An arginine on a loop of hemerythrin, an oxygen-carrying protein of invertebrates, meets the antibody Fv studied here through a salt bridge, a backbone hydrogen bond and aromatic packing. All structures and binding outcomes here are computed predictions, not measurements.

Target sequence: MGFPIPDPYCWDTSFRTFYTIIDDEHKTLFNGIFLLTKKDDTDGLNELRRCTGKHFLNEENLMLASQYAGYDEHKAAHTEFIRRLDSWDGDLTYAKKWLVDHIKTIDFKYRGKI

Starting Fv: VH: QVQLQQSGAELVRPGTSVKISCKASGYTFTYYIMGWVKQRPGHGLEWIGDINPDDGFTNYNEKFKGKATLTADTSSSTAYMQLSSLTSEDSAVYFCATQTHKGTYWGQGTTLTVSS VL: DIQMTQSSSSFSVSLGDRTTITCKASEDIGKYLAWFQQKPGNAPRLLISGASRLHTGVPSRFSGSGSGKDYTLSITSLQTEDVATYYCQQYDKWPDTFGGGTKLEIK

Co-folded model of the target and the binder:
Amino acid sequence: MGFPIPDPYCWDTSFRTFYTIIDDEHKTLFNGIFLLTKKDDTDGLNELRRCTGKHFLNEENLMLASQYAGYDEHKAAHTEFIRRLDSWDGDLTYAKKWLVDHIKTIDFKYRGKI
Amino acid sequence: QVQLQQSGAELVRPGTSVKISCKASGYTFTYYIMGWVKQRPGHGLEWIGDINPDDGFTNYNEKFKGKATLTADTSSSTAYMQLSSLTSEDSAVYFCATQTHKGTYWGQGTTLTVSS
Amino acid sequence: DIQMTQSSSSFSVSLGDRTTITCKASEDIGKYLAWFQQKPGNAPRLLISGASRLHTGVPSRFSGSGSGKDYTLSITSLQTEDVATYYCQQYDKWPDTFGGGTKLEIK
């Protein structure tokens, strides 16, 4: 079942990792998905894809710099989400749930270790 | 029904320690961060820190490092805040608070009086 | 830390009137701003988050607005139950910080 989805879809402090750059990028991803719920168009999707790619690169670089043991599993989750954006079928429920669950289960594991 | 039930008022002497509890019910305790807030008349509200009950990860407001220690017991769904080396400046009402999928919830408050 | 300033510590207002409470942040907080109501002996109650989003169960006479560093809470048609102290809080950057509070009283 996973974690509850905010309505309206927006970052809140329950998603805080306490890494300022990561938290700011998460806010951008919440906003990007929220905007797609208002109008699911190519421009919105391209912007979400761009922000997601940047965020995943930054997060992965932090994990690599700290030799984080969970890097391979974490990157695999990132790769799958990018695949879904690159072959986007309009499943906004998937995107909303993915980001919430990813932050609260996978990202939270690296707190204090990267 | 989400509920945060805090332990009762404390009257203690300077230099001692106190441990305030916050028992959670009505939601999955390990899913949500538990925060703690201090309120003194004339000083408003201050976040002390928070804890993730799932893994015990804590973040403290720098102002309260060394003063407050946050812990959680998942088997009893209870969060704790220990305040050490108490002085009159620690006399305040303390709240636990969490944000859940059903809304934001606060405990009823615990009044701490540090008196010589 | 981000400083939150509520310039007025108290207002006396007539029932049925409109009033505004202001809150200024020391830096841009991106609308990650909440308003709380607190009555004596009680915990704070969340009214508004995201600068303008009403919490469920909050009367529509409450509204919030603002961006950047400057935010307001508005209460139209003031009721006796609205007598309380109102705090703003930023939640953009840890540690989250509160304004000093603004007490509303009925004259």
């Amino acid at each position: 079942m996973g974690f509850p989805i905010p309505d309206p879809y927006c970052w809140d402090t329950s998603f805080r990792t306490f890494y300022t750059i990561i938290d700011d990028e998460h806010k951008t991803l919440f906003n990007g998905i929220f905007l797609l719920t208002k109008k699911d168009d190519t421009d919105g999707l391209n912007e979400l894809r761009r922000c997601t790619g940047k965020h995943f690169l930054n997060e992965e670089n932090l994990m690599l710099a700290s030799q984080y043991a969970g890097y391979d599993e974490h990157k695999a989750a990132h790769t799958e989400f990018i695949r879904r954006l690159d072959s986007w079928d309009g499943d906004l429920t998937y995107a909303k749930k993915w980001l919430v669950d990813h932050i609260k289960t996978i990202d939270f594991k690296y707190r204090g270790k990267i | 029904q989400v509920q945060l039930q805090q332990s009762g008022a404390e009257l203690v002497r300077p230099g001692t320690s106190v441990k305030i509890s916050c028992k959670a019910s009505g939601y999955t305790f390990t899913y949500y961060i538990m925060g703690w807030v201090k309120q003194r008349p004339g000083h408003g509200l201050e976040w002390i820190g928070d804890i993730n009950p799932d893994d015990g990860f804590t973040n403290y407001n720098e102002k309260f490092k060394g003063k407050a220690t946050l812990t959680a017991d998942t088997s009893s769904s209870t969060a704790y805040m220990q305040l050490s080396s108490l002085t009159s400046e620690d006399s305040a009402v303390y709240f636990c608070a969490t944000q859940t999928h059903k809304g934001t919830y606060w405990g009823q408050g615990t009044t701490l009086t540090v008196s010589s | 830390d981000i400083q939150m300033t509520q310039s007025s510590s108290s207002f006396s207002v007539s029932l049925g009137d409109r009033t505004t409470i202001t809150c200024k942040a020391s830096e841009d907080i991106g609308k990650y701003l909440a308003w709380f109501q607190q009555k004596p002996g009680n915990a704070p109650r969340l009214l508004i988050s995201g600068a303008s989003r009403l919490h469920t169960g909050v009367p529509s006479r409450f509204s919030g607005s603002g961006s950047g560093k400057d935010y307001t809470l508005s209460i139209t048609s003031l009721q006796t139950e609205d007598v309380a102290t109102y705090y703003c809080q930023q939640y953009d950057k840890w540690p989250d910080t509160f304004g000093g509070g603004t007490k509303l009283e009925i004259k």

HC and LC mark the binder's heavy and light chains, each numbered sequentially rather than by an antibody scheme. The arginine is target R16, which faces LC Y91, W94 and D96 in CDR-L3. The same loop reaches target D24 and K27 on a helix, while the HC spans target F3, P4, F18, R111 and G112. Each mutant is made from the incumbent, the best design so far, and compared with it.

## Mutant 1: LC R53H

Would LC R53H be considered an affinity-maturing change? No, predicted affinity stays about flat. In CDR-L2, the arginine lies against target P8 and C10, while the shorter histidine keeps only P8. The contact with target C10 therefore seems to add little. The starting design remains the incumbent.

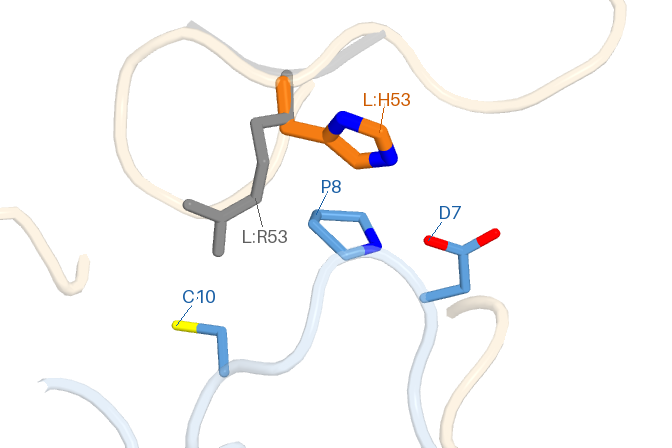
LC R53H is shown with target D7, P8 and C10, with the old side chain gray, the new one orange and target residues blue. Throughout, dashed lines are the polar contacts of just the one model drawn; only those that persist from model to model count as bonds in the text.

## Mutant 2: LC D92P

What verdict would you give LC D92P? Unfavourable; predicted binding drops sharply. This CDR-L3 aspartate makes a salt bridge and a backbone hydrogen bond with target K27, despite sitting near the like-charged target D24. The mutant cannot be placed reliably on the target. Proline removes the charge and constrains the backbone, and either could be responsible.

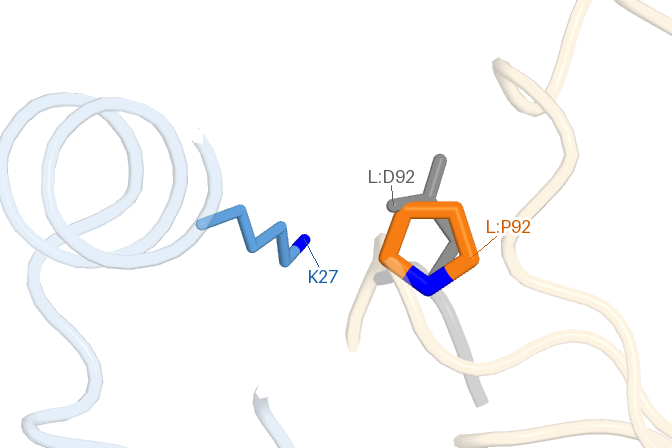
LC D92P is shown beside target K27.

## Mutant 3: HC D50S

What does HC D50S do to the interaction with the target? It is predicted to tighten it. Aspartate and serine alike only graze target F18 from CDR-H2. Elsewhere, HC Y32 trades its contact with target P4 for one with target S14. These contacts do not clearly explain the gain, though a small neutral residue may be easier to bury near a hydrophobic ring. This mutant becomes the incumbent, and HC D50S is carried forward.

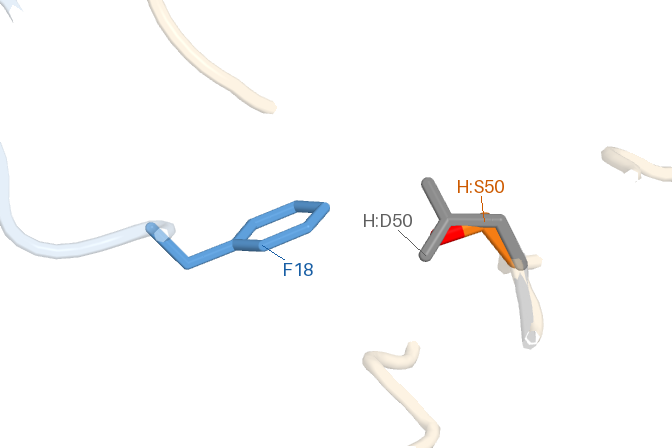
HC D50S is shown beside target F18.

## Mutant 4: HC Y31Q

Quick sanity check on HC Y31Q: gain, loss, or wash? A predicted wash. The CDR-H1 tyrosine rests against target M1, F3 and P4, whereas glutamine reaches only F3. Broad aromatic coverage of the target's N-terminus appears optional. The incumbent keeps its tyrosine.

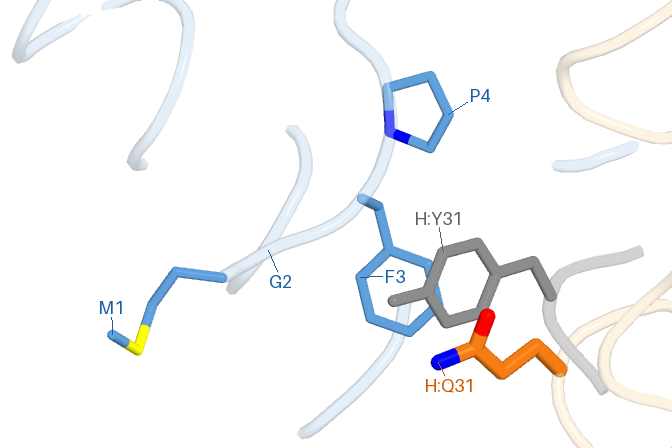
HC Y31Q is shown with target M1, G2, F3 and P4.

## Mutant 5: HC F57S

What is the net effect of giving the incumbent HC F57S? A large net loss in predicted binding. In CDR-H2, the phenylalanine lies against target R111, which serine hardly reaches. An aromatic ring offers a broad surface to arginine's long chain and flat charged tip, and losing that surface probably explains the drop.

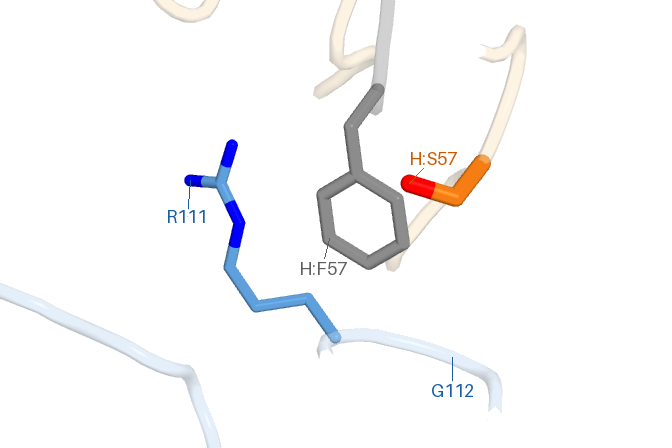
HC F57S is shown with target R111 and G112.

## Mutant 6: LC D96W

Would LC D96W count as affinity-maturing? No, it severely erodes predicted affinity. The aspartate forms the CDR-L3 salt bridge with target R16, and with tryptophan there, no dependable binding arrangement emerges. The change removes the arginine's counter-charge and adds considerable bulk, and this mutant alone cannot separate those effects.

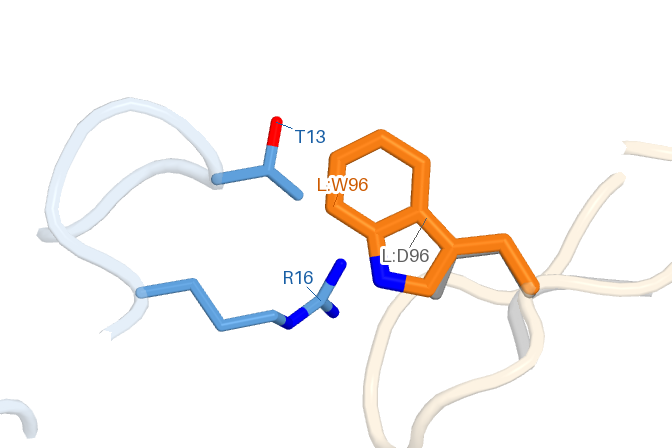
LC D96W is laid onto the incumbent's pose, with target T13 and R16.

## Mutant 7: LC Y91N

What is your verdict on LC Y91N? Unfavourable; computed binding falls steeply. In the incumbent, this CDR-L3 tyrosine sits against target T13 and shares a backbone hydrogen bond with target R16. The mutant's position on the target is uncertain. Asparagine could in principle keep a backbone bond, so the ring's packing, or its support of the loop, is the likelier loss.

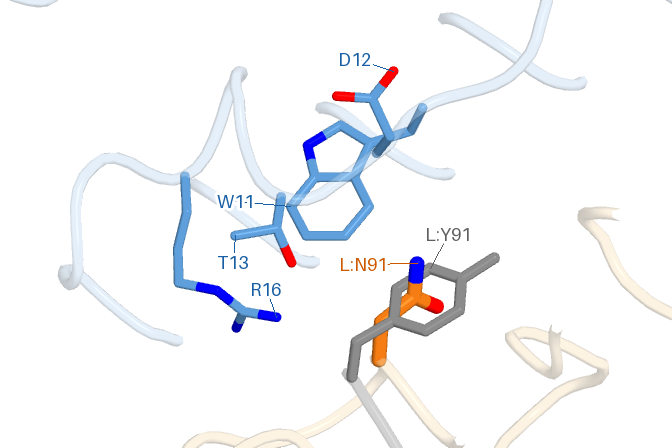
LC Y91N is shown with target W11, D12, T13 and R16.

## Mutant 8: LC Y91R

What does LC Y91R do to the interaction? It is predicted to loosen it greatly. The tyrosine's contacts with target T13 and R16 give way to a complex too uncertain to interpret. Arginine is large, but it is flexible and would bring positive charge near target R16. Together with the asparagine result, this suggests that the position depends on tyrosine's shape.

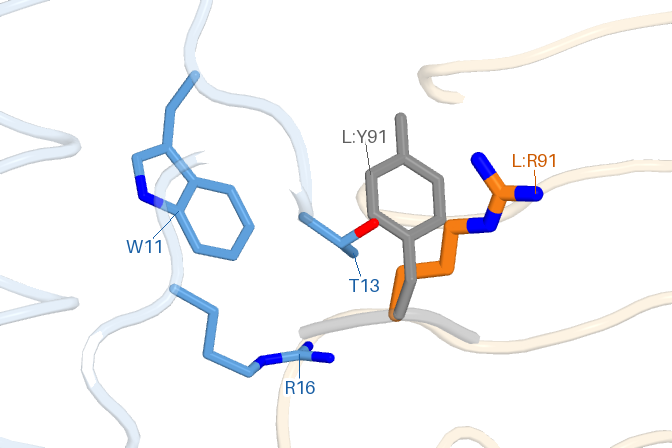
LC Y91R is laid onto the incumbent's pose, with target W11, T13 and R16.

## Mutant 9: LC K93F

Is LC K93F a gain, a loss, or a wash? A heavy predicted loss. This CDR-L3 lysine touches target T20 and forms a salt bridge with target D24, while lying near the positive target K27. With phenylalanine, the binder has no trustworthy placement. The cause could be the missing bridge or a rigid hydrophobic ring among polar neighbours.

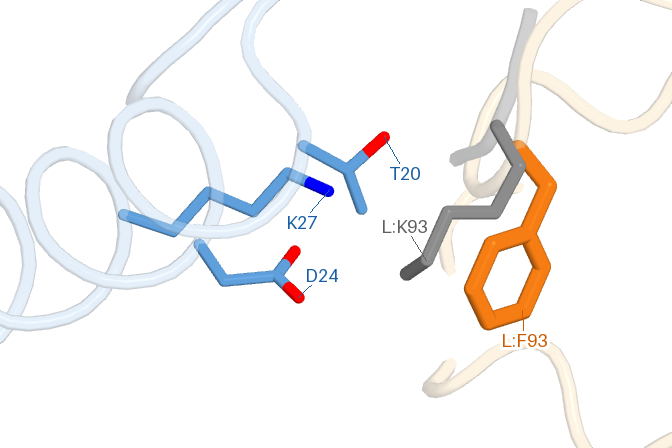
LC K93F is laid onto the incumbent's pose, with target T20, D24 and K27.

## Mutant 10: HC I33D

What is the net effect when the incumbent takes on HC I33D? A net gain in predicted binding. The CDR-H1 isoleucine only brushes target T13, whereas aspartate forms a salt bridge with target R111. Meanwhile HC D55 gives up its own bridge to that arginine, and HC F57 gains contact with target F18. The arginine thus changes partners, and the new pairing may seat the HC better. This mutant becomes the incumbent, carrying HC I33D/D50S forward.

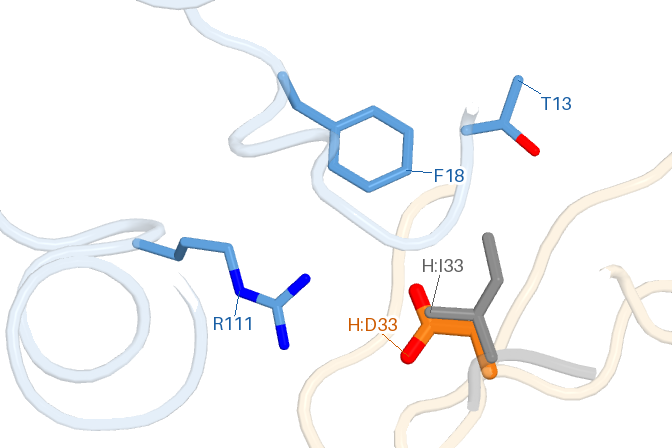
HC I33D is shown with target T13, F18 and R111.

## Mutant 11: LC D96Q

Is LC D96Q an affinity-maturing change? No, expected affinity erodes badly. Aspartate pairs with target R16, and the glutamine mutant cannot be positioned with any certainty. Glutamine is polar and much smaller than tryptophan, so their shared outcome points toward the missing negative charge.

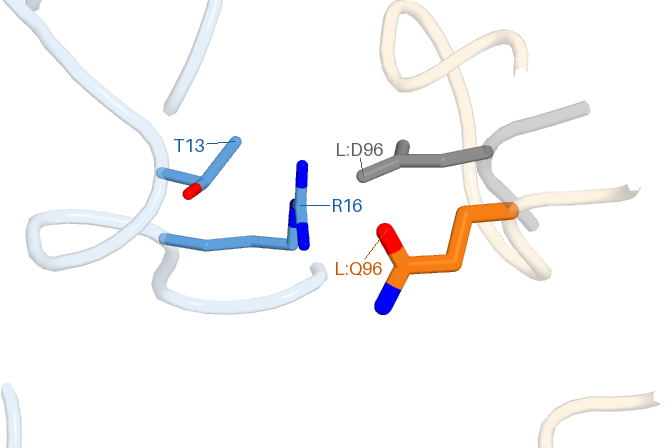
LC D96Q is shown with target T13 and R16.

## Mutant 12: HC F57Y

What verdict does HC F57Y earn? Neutral; predicted binding is essentially flat. Tyrosine preserves the phenylalanine's contacts with target F18 and R111 and also reaches target G112, without evident benefit. Set beside the serine result, this suggests that the ring does the work and the hydroxyl is merely tolerated. The incumbent keeps phenylalanine.

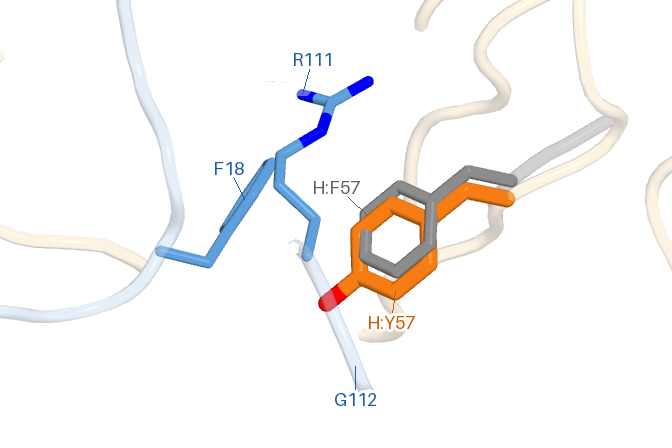
HC F57Y is shown with target F18, R111 and G112.

## Mutant 13: LC D96N

How does LC D96N affect the interaction? It loosens the modelled interaction drastically. The salt bridge to target R16 disappears and the binder shifts, leaving asparagine in glancing contact with target G2. HC Y32 leaves target S14, HC D33 loses its bridge to target R111, and LC R53 leaves target P8. Asparagine nearly matches aspartate in size, making this the clearest sign that the charge here anchors the wider interface.

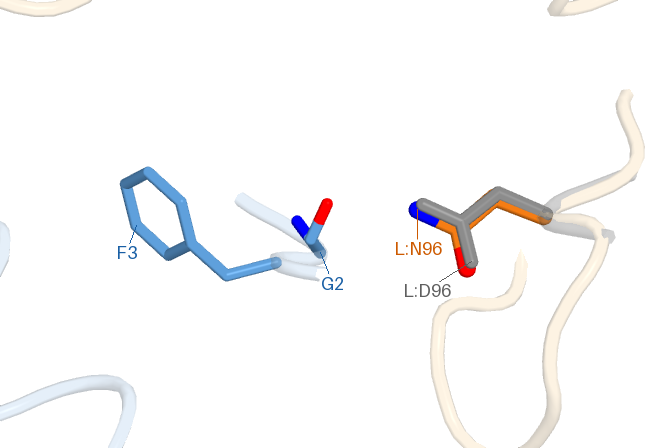
LC D96N is shown with target G2 and F3, with the incumbent laid onto the mutant's pose.

## Mutant 14: LC W94D

Quick check on LC W94D: gain, loss, or wash? The prediction is a wash. The CDR-L3 tryptophan leans on target R16 and F18, and aspartate retains only F18. The large ring seems dispensable, although a negative charge in the vicinity of target R16 might offset some lost packing. The incumbent stands.

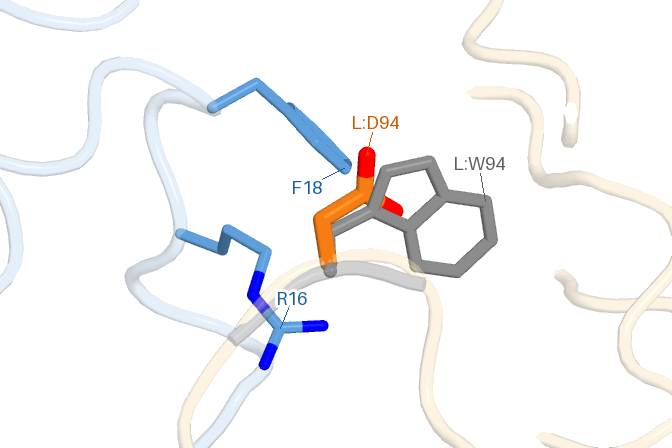
LC W94D is shown with target R16 and F18.

## Mutant 15: LC K93E

What is the net effect of altering the incumbent with LC K93E? No notable effect on predicted binding. Glutamate gives up the lysine's salt bridge with target D24 and only skims target R16 and T20. It also removes a positive charge near target K27, which may compensate. Since the bridge can go, the earlier phenylalanine result more plausibly reflects that ring's bulk or hydrophobicity. The incumbent keeps lysine.

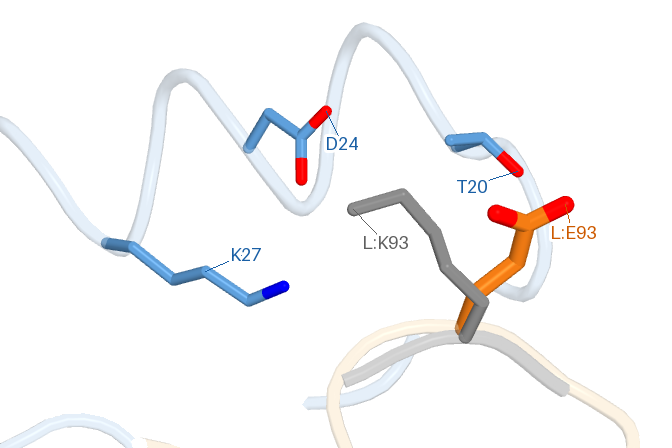
LC K93E is shown with target T20, D24 and K27.

## Mutant 16: LC Y32M

Would you call LC Y32M affinity-maturing? No, computed affinity stays roughly level. From CDR-L1, tyrosine and methionine both nestle against target W11 and K27. A flexible hydrophobic side chain can apparently cover this patch about as well as a ring. The change is not carried forward.

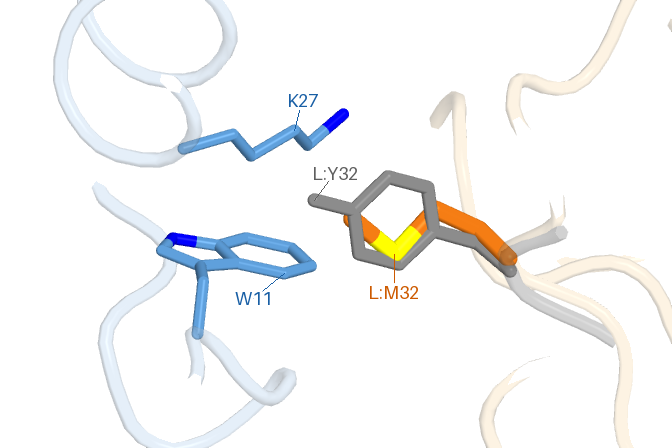
LC Y32M is shown with target W11 and K27.

## The resulting design

The best design overall is HC I33D/D50S with the LC unchanged. It is predicted to bind far better than the starting Fv, and its interface is modelled with confidence.

Final Fv: VH: QVQLQQSGAELVRPGTSVKISCKASGYTFTYYDMGWVKQRPGHGLEWIGSINPDDGFTNYNEKFKGKATLTADTSSSTAYMQLSSLTSEDSAVYFCATQTHKGTYWGQGTTLTVSS VL: DIQMTQSSSSFSVSLGDRTTITCKASEDIGKYLAWFQQKPGNAPRLLISGASRLHTGVPSRFSGSGSGKDYTLSITSLQTEDVATYYCQQYDKWPDTFGGGTKLEIK

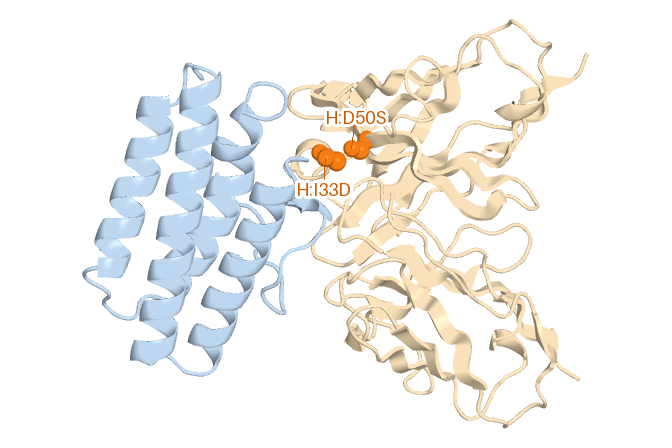
The whole final complex shows the target in pale blue and the binder in pale orange, with the HC I33D/D50S side chains as orange spheres.

## What this target wants

The predictions favour an acidic partner for both target R16 and target R111. For R16, that is aspartate at LC 96, where even the closest neutral substitute fares far worse. For R111, they favour aspartate at HC 33, alongside phenylalanine or tyrosine at HC 57, whose ring also meets target F18. Nearby, serine is preferred to aspartate at HC 50, so the placement of negative charge matters.

In CDR-L3, the predictions also favour keeping tyrosine at LC 91, beside target T13 and R16, and aspartate at LC 92, facing target K27. There is more freedom elsewhere: HC Y31Q and LC Y32M, R53H, K93E and W94D are each tolerated singly, though none improves predicted binding.

To preserve predicted binding, avoid neutralising LC D96, shrinking HC F57 to serine, replacing LC Y91 with asparagine or arginine, and introducing proline at LC 92 or phenylalanine at LC 93.